Scientist: How does a binder grip a hydrophobic patch with acidic side chains around its rim? That is the problem at this site on the Stage 0 sporulation protein A homolog from Eubacteriales.

The target sequence is: MLNIAICDDMHLQRELVKILIQEYEIQNCVRFNIYQFESGEKFLEKFLENTNFFDLIFLDNIMKNLTGLQTAINIRSYNKTCHIVFITASEETNFQEVSPLKVIIKPVQIELLDKILDTVLSGEIVKKII

The starting design, a 72-residue minibinder, is: NRKVRTIRRHWAILKRFAREAARRGYGREARAIFRRNQRFNLRKLRREIRRLRAAGEDPTEAEEAYREIAAD

Predicted complex (target, then binder):
């Protein structure tokens, strides 16, 4: 069962992303553990308890203190393989330093989210078989 | 048309989300999310209508979706 984090300081944005993930759960008969964080700092507090706990992390880049990029740099200090997806208002920032699975320009599209979840699930199934 | 059906499904989810958020007192934020997604989905539908017409395919389903979403 995948552990998914949603990190965004906008409450309704986190809820919308969660609802779209839950729609995928229904359509594909799967279940995820979904965790929400209001800041990069709050996310990192949980992440540092077990740096291998989260499989997929959605990050908004514009947050009050730590940006999504800064949060991801901290993640990559400990975990090189977890999937990072940025959800951003614009493509001004270069995210390639942290090897994201995807950078999504808002608004979040359900078909793009579905493809991301398909990719992560397929990767986990392959790891289990091998 | 699978693209149009996906847009309609997403739009139904957004409408329900926005109504619930407004009921909880987040009407201003909910409207902003709703309008941003509305504009985006209408642009997607315009591109699909152009593609269908250029391919000689029937755009009726996409045109209906456009009108419905625009009226929301």

Colleague: Two binder helices cover the site. On the first, F17 lies against target L12, E15, L16 and I19, while R9 pairs with target E23 and D114. The second runs from target L12 past the target's P107 loop. Every structure and binding effect here is a computed estimate that experiments would have to confirm. Each variant is compared with the template, the best design so far.

Scientist: Does F40Y compromise binding relative to the starting design?

Colleague: No, it is predicted to roughly match it. On the second helix, either ring rests against target P107 and Q109, so the added hydroxyl seems to contribute little. The template keeps F40.

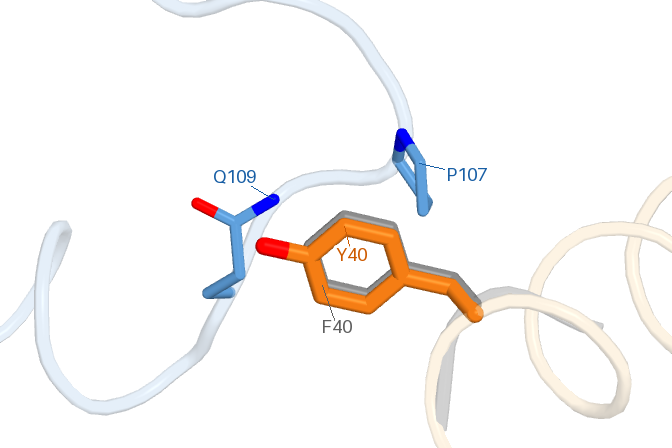
F40Y beside target P107 and Q109, with the old side chain gray, the new one orange and target residues blue. Only one of the repeated predictions is pictured each time, with dashes for its possible hydrogen bonds; a bond that most other predictions lack is treated as absent in the text.

Scientist: Should I13D/Y26R/E29L/A30I be avoided?

Colleague: Yes, predicted binding drops sharply, with no reliable bound arrangement. In the template, I13 meets target E23, the loop residue Y26 covers target H11 and L12, and E29 and, marginally, A30 touch that same leucine. Aspartate may repel target E23, and losing the tyrosine may uncover the leucine, but these effects can't be separated.

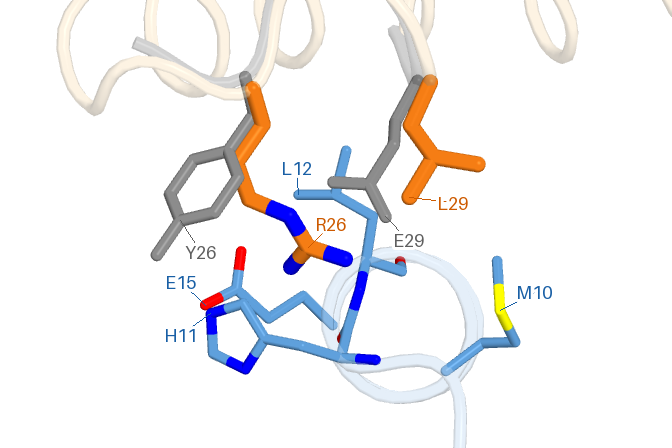
Y26R/E29L overlaid on the earlier design's pose, near target M10, H11, L12 and E15.

Scientist: Evaluate F40H: better binder, worse binder, or equivalent?

Colleague: A worse binder, by prediction. Histidine still touches target P107 and Q109 and adds a hydrogen bond to the latter, while binder R36 gains contact with target K106. The contacts alone don't explain the loss; perhaps a smaller, more polar ring covers the proline less well.

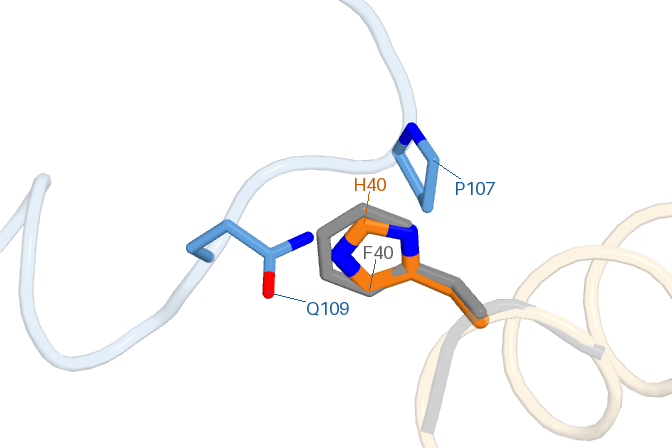
F40H beside target P107 and Q109.

Scientist: Would you expect R36Q to loosen the binder's hold?

Colleague: No, it is predicted to tighten it. On the second helix, arginine only grazes target P107, whereas glutamine settles against both K106 and P107 of the target. A shorter, neutral side chain plausibly sits more easily beside that lysine's positive charge. R36Q joins the template.

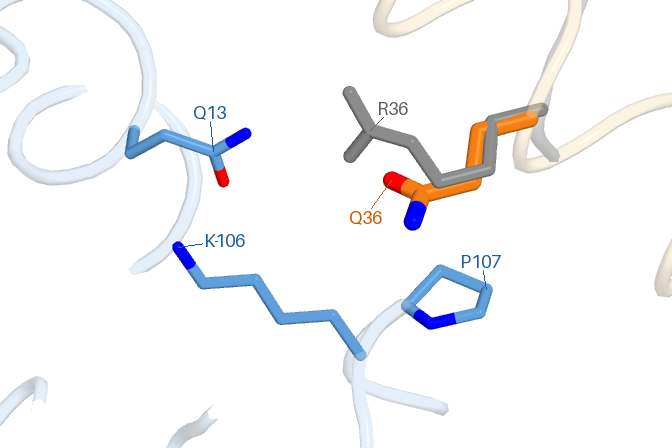
R36Q with target Q13, K106 and P107.

Scientist: Sort A21L into one of three bins: stronger binder, weaker binder, or no change.

Colleague: A much weaker binder in the predictions, with no dependable placement on the target. A21, on the first helix, sits directly against target L12. Its methyl group probably fills the available space, so leucine would push the surfaces apart despite being hydrophobic.

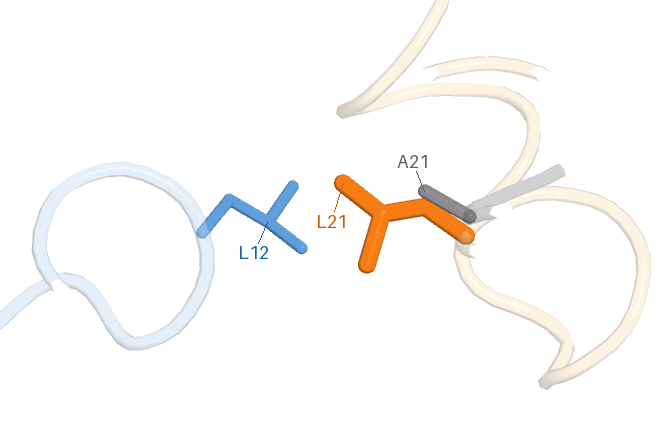
A21L beside target L12.

Scientist: Does H10F compromise binding relative to the template?

Colleague: No, it's a predicted improvement. Histidine at this first-helix position touches target I110, and phenylalanine reaches target L20 as well. A nonpolar ring seems well suited to bridging these aliphatic side chains. H10F is carried forward.

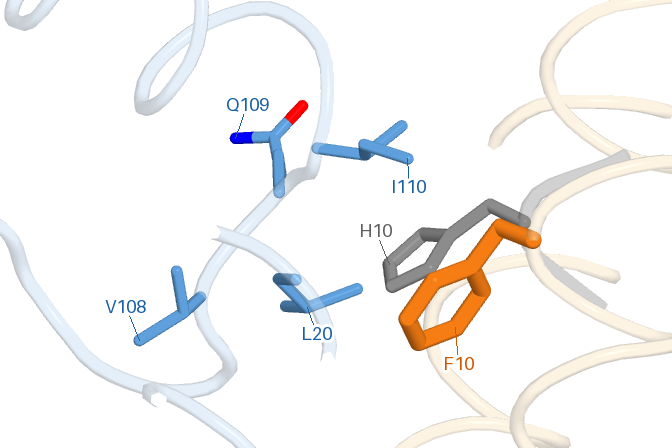
H10F among target L20, V108, Q109 and I110.

Scientist: Should F10I be avoided?

Colleague: Yes, computed binding drops. Isoleucine still meets target L20 and I110, so the partners don't account for the difference. A shorter, branched side chain may fill the space between them less fully than a flat ring. F10 stays.

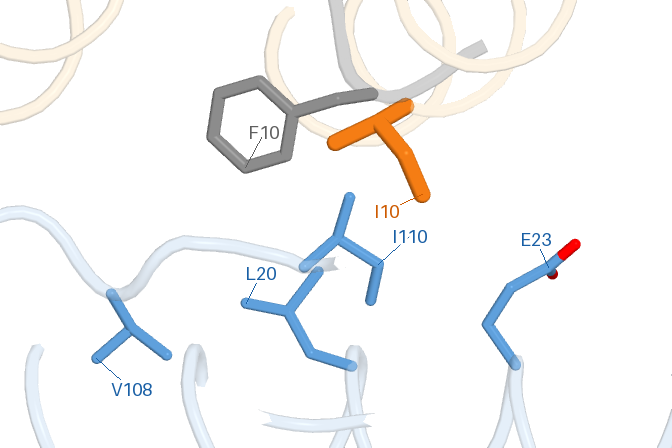
F10I among target L20, E23, V108 and I110.

Scientist: How does F17R/E20R/Q36G/N37L rate: better, worse, or equivalent?

Colleague: Far worse in the modelling, which finds no convincing complex. Binder F17 occupies the hydrophobic patch, Q36 and N37 lean on target P107, and E20 has no lasting contact. Burying a charge at position 17 is a likely cost, and glycine can destabilize a helix, though neither change is tested alone.

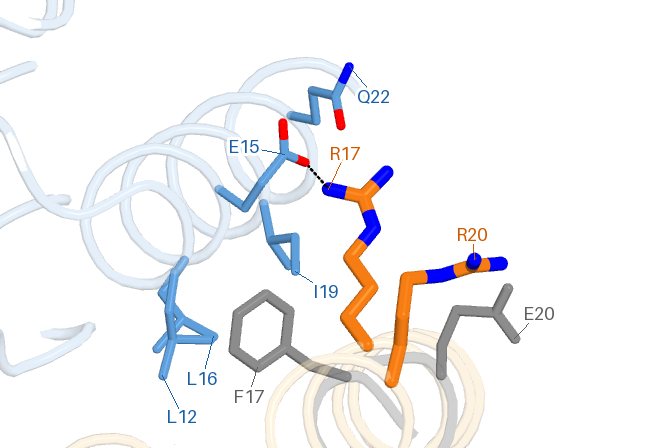
F17R/E20R with target L12, E15, L16, I19 and Q22.

Scientist: Would you expect F10Y/F17M/Q36L/K44E to loosen the hold?

Colleague: Yes, the predicted hold loosens greatly, and the binder's position becomes uncertain. The changes alter the rings over target L20 and L16 and the glutamine on target P107. They also reverse the charge of K44, which hydrogen-bonds to target Q109 and forms a salt bridge with target E111. Repulsion there could compound poorer packing.

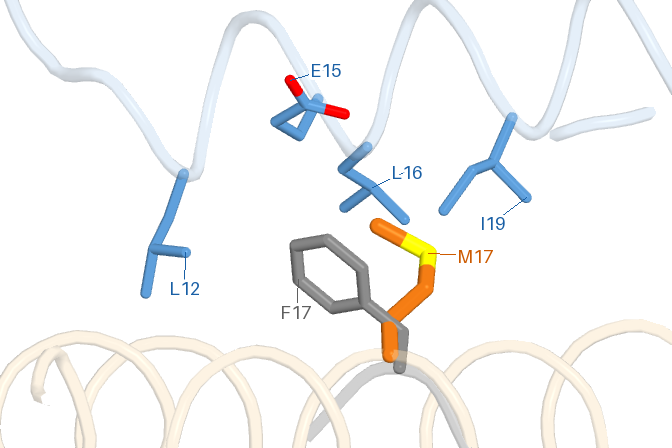
F17M overlaid on the earlier design's pose, with target L12, E15, L16 and I19.

Scientist: Which bin takes F40I: stronger, weaker, or no change?

Colleague: Weaker, as computed. Isoleucine keeps target P107 but loses target Q109, and binder I33 parts from target Q13. Binder F10 and N37 pick up target Q109, and R9 reaches target Q27, apparently without compensating. Together with the histidine result, this suggests that position 40 prefers a broad, largely nonpolar ring.

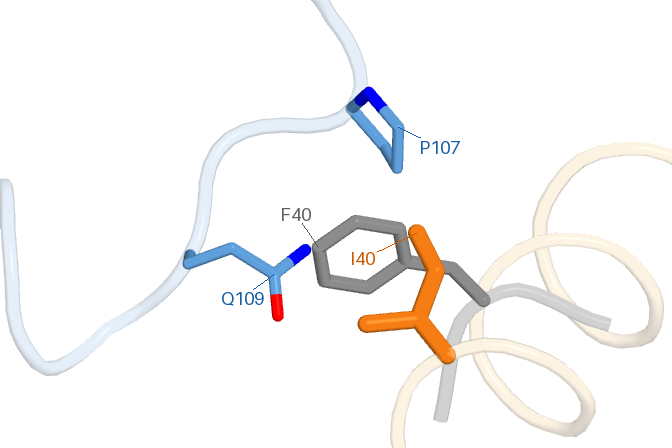
F40I beside target P107 and Q109.

Scientist: Does F10L/Y26S/E29T/K44Y compromise binding?

Colleague: Yes, severely, according to the predictions, and no trustworthy pose emerges. The variant shrinks F10, between target L20 and I110, along with Y26 and E29, around target L12. It also removes the charge paired with target E111. Weakening both ends of the interface may be too much.

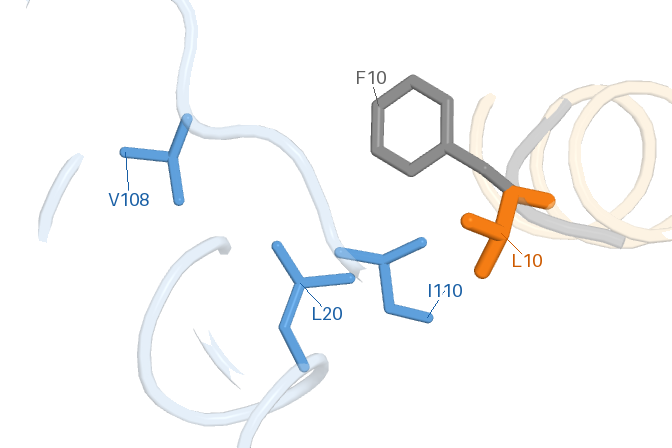
F10L overlaid on the earlier design's pose, near target L20, V108 and I110.

Scientist: Should a designer steer clear of Y26N/A30S/F40M/K44E?

Colleague: Yes, modelled binding falls steeply, leaving the new contacts unknown. The rings covering target L12 and P107 are gone, A30 turns polar at the leucine's edge, and glutamate again replaces the lysine facing target E111. Any of these could contribute.

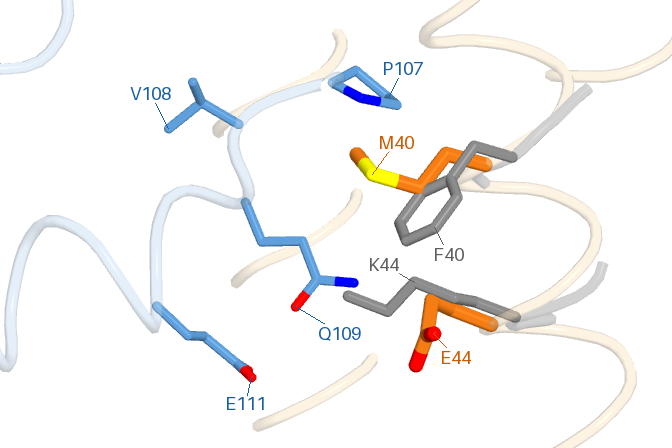
F40M/K44E with target P107, V108, Q109 and E111.

Scientist: Evaluate R9Y/F40Y/N41Q/K44R: better, worse, or equivalent?

Colleague: A better binder, the predictions say. In the template, R9 now only brushes target E23, I110 and D114, whereas Y9 lies on that isoleucine and hydrogen-bonds to target E23 and Q27. Y40 keeps the ring's packing and adds a hydrogen bond to target Q109. R44 gives up lysine's bond to that glutamine but retains the salt bridge with target E111, which binder T6 now touches too. Position 41 makes no persistent contact either way.

Y9 is a tempting explanation, since F40Y alone is neutral in the starting design, but no variant isolates it. All four changes enter the template.

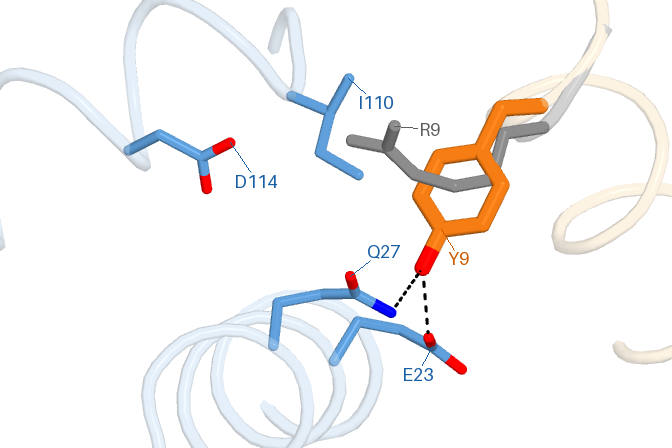
R9Y among target E23, Q27, I110 and D114.

Scientist: Would you expect I13M/L14M/R16P/R24D to loosen the grip?

Colleague: Yes, it is expected to loosen drastically, with no clear bound structure. Along the template's first helix, I13 meets target L20 and E23, L14 meets target L16, R16 pairs with target E23, and R24 skims target H11 and L12. Proline removes that salt bridge and may kink the helix, although the other changes could share the blame.

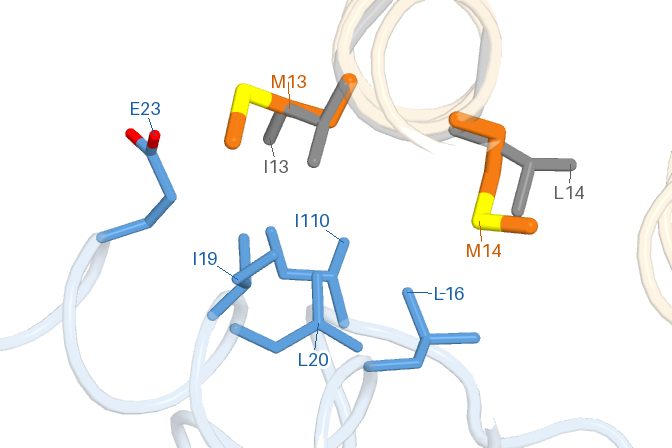
I13M/L14M overlaid on the earlier design's pose, with target L16, I19, L20, E23 and I110.

Scientist: Sort Y9F/A21S/N37Y/R44F: stronger, weaker, or no change?

Colleague: Much weaker, by prediction. Y37 does reach beyond target P107 to L16 and V108, hydrogen-bonding to the valine's backbone. S21 stays on target L12, and R24 gains a salt bridge with target E15. But F9 loses the tyrosine's hydrogen bonds and most of its packing, F44 abandons target E111, and Y40 loses its bond to target Q109. The losses at the polar rim seem to outweigh the gains.

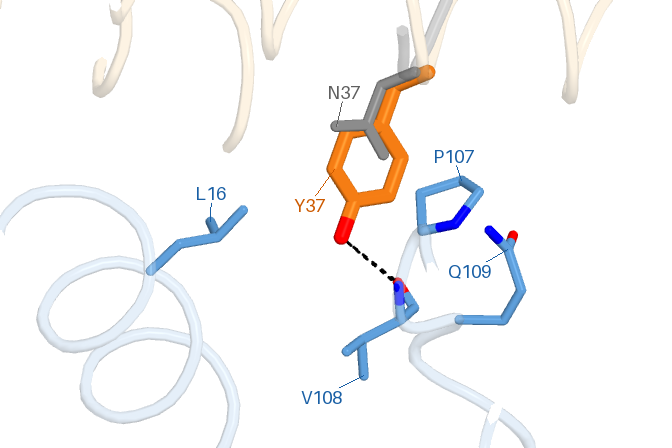
N37Y with target L16, P107, V108 and Q109.

Scientist: Does Y40W compromise binding relative to the template?

Colleague: No, predicted binding is about equal. Tryptophan covers target P107 and Q109 without tyrosine's hydrogen bond, which suggests that the broad aromatic face matters more than the bond. The template keeps Y40.

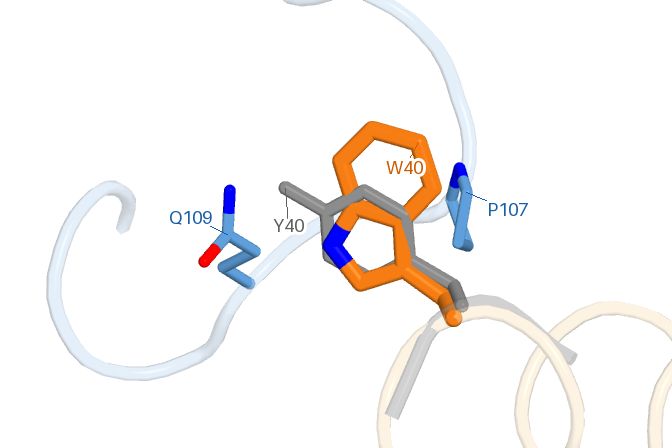
Y40W beside target P107 and Q109.

Scientist: Which design comes out best overall?

Colleague: The one carrying R9Y/H10F/R36Q/F40Y/N41Q/K44R. It is predicted to bind far better than the start, with a confidently modelled interface.

Its sequence is: NRKVRTIRYFWAILKRFAREAARRGYGREARAIFRQNQRYQLRRLRREIRRLRAAGEDPTEAEEAYREIAAD

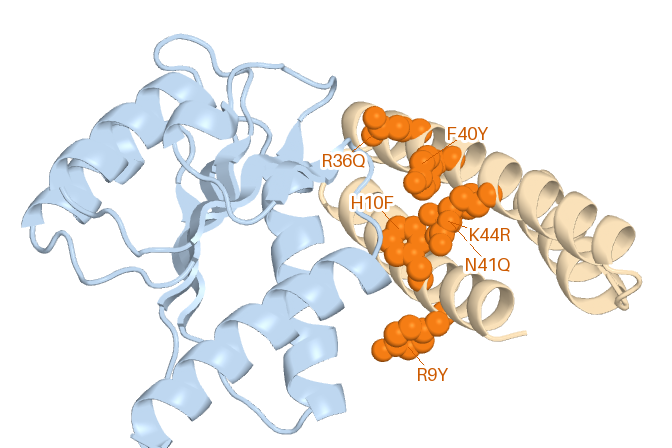
The whole final complex, with the target pale blue, the binder pale orange and side chains that differ from the start as orange spheres.

Scientist: So what does this target want from a binder?

Colleague: The predictions favor a closely fitted hydrophobic center. Single changes support phenylalanine at binder position 10, between target L20 and I110, and a small alanine at 21, against target L12. Beside target P107, they support neutral glutamine at 36 and phenylalanine, tyrosine or tryptophan at 40. Binder I13, L14, F17 and Y26 cover much of the remaining patch, though they are only ever changed in groups.

At the rim, the combined changes favor polar partners: tyrosine at 9 for target E23 and Q27, and a positive charge at 44 for target E111. The predictions argue against bulk at 21, isoleucine or histidine at 10 or 40 and, less directly, charge at 17, proline within the first helix, and acidic side chains facing the target's glutamates.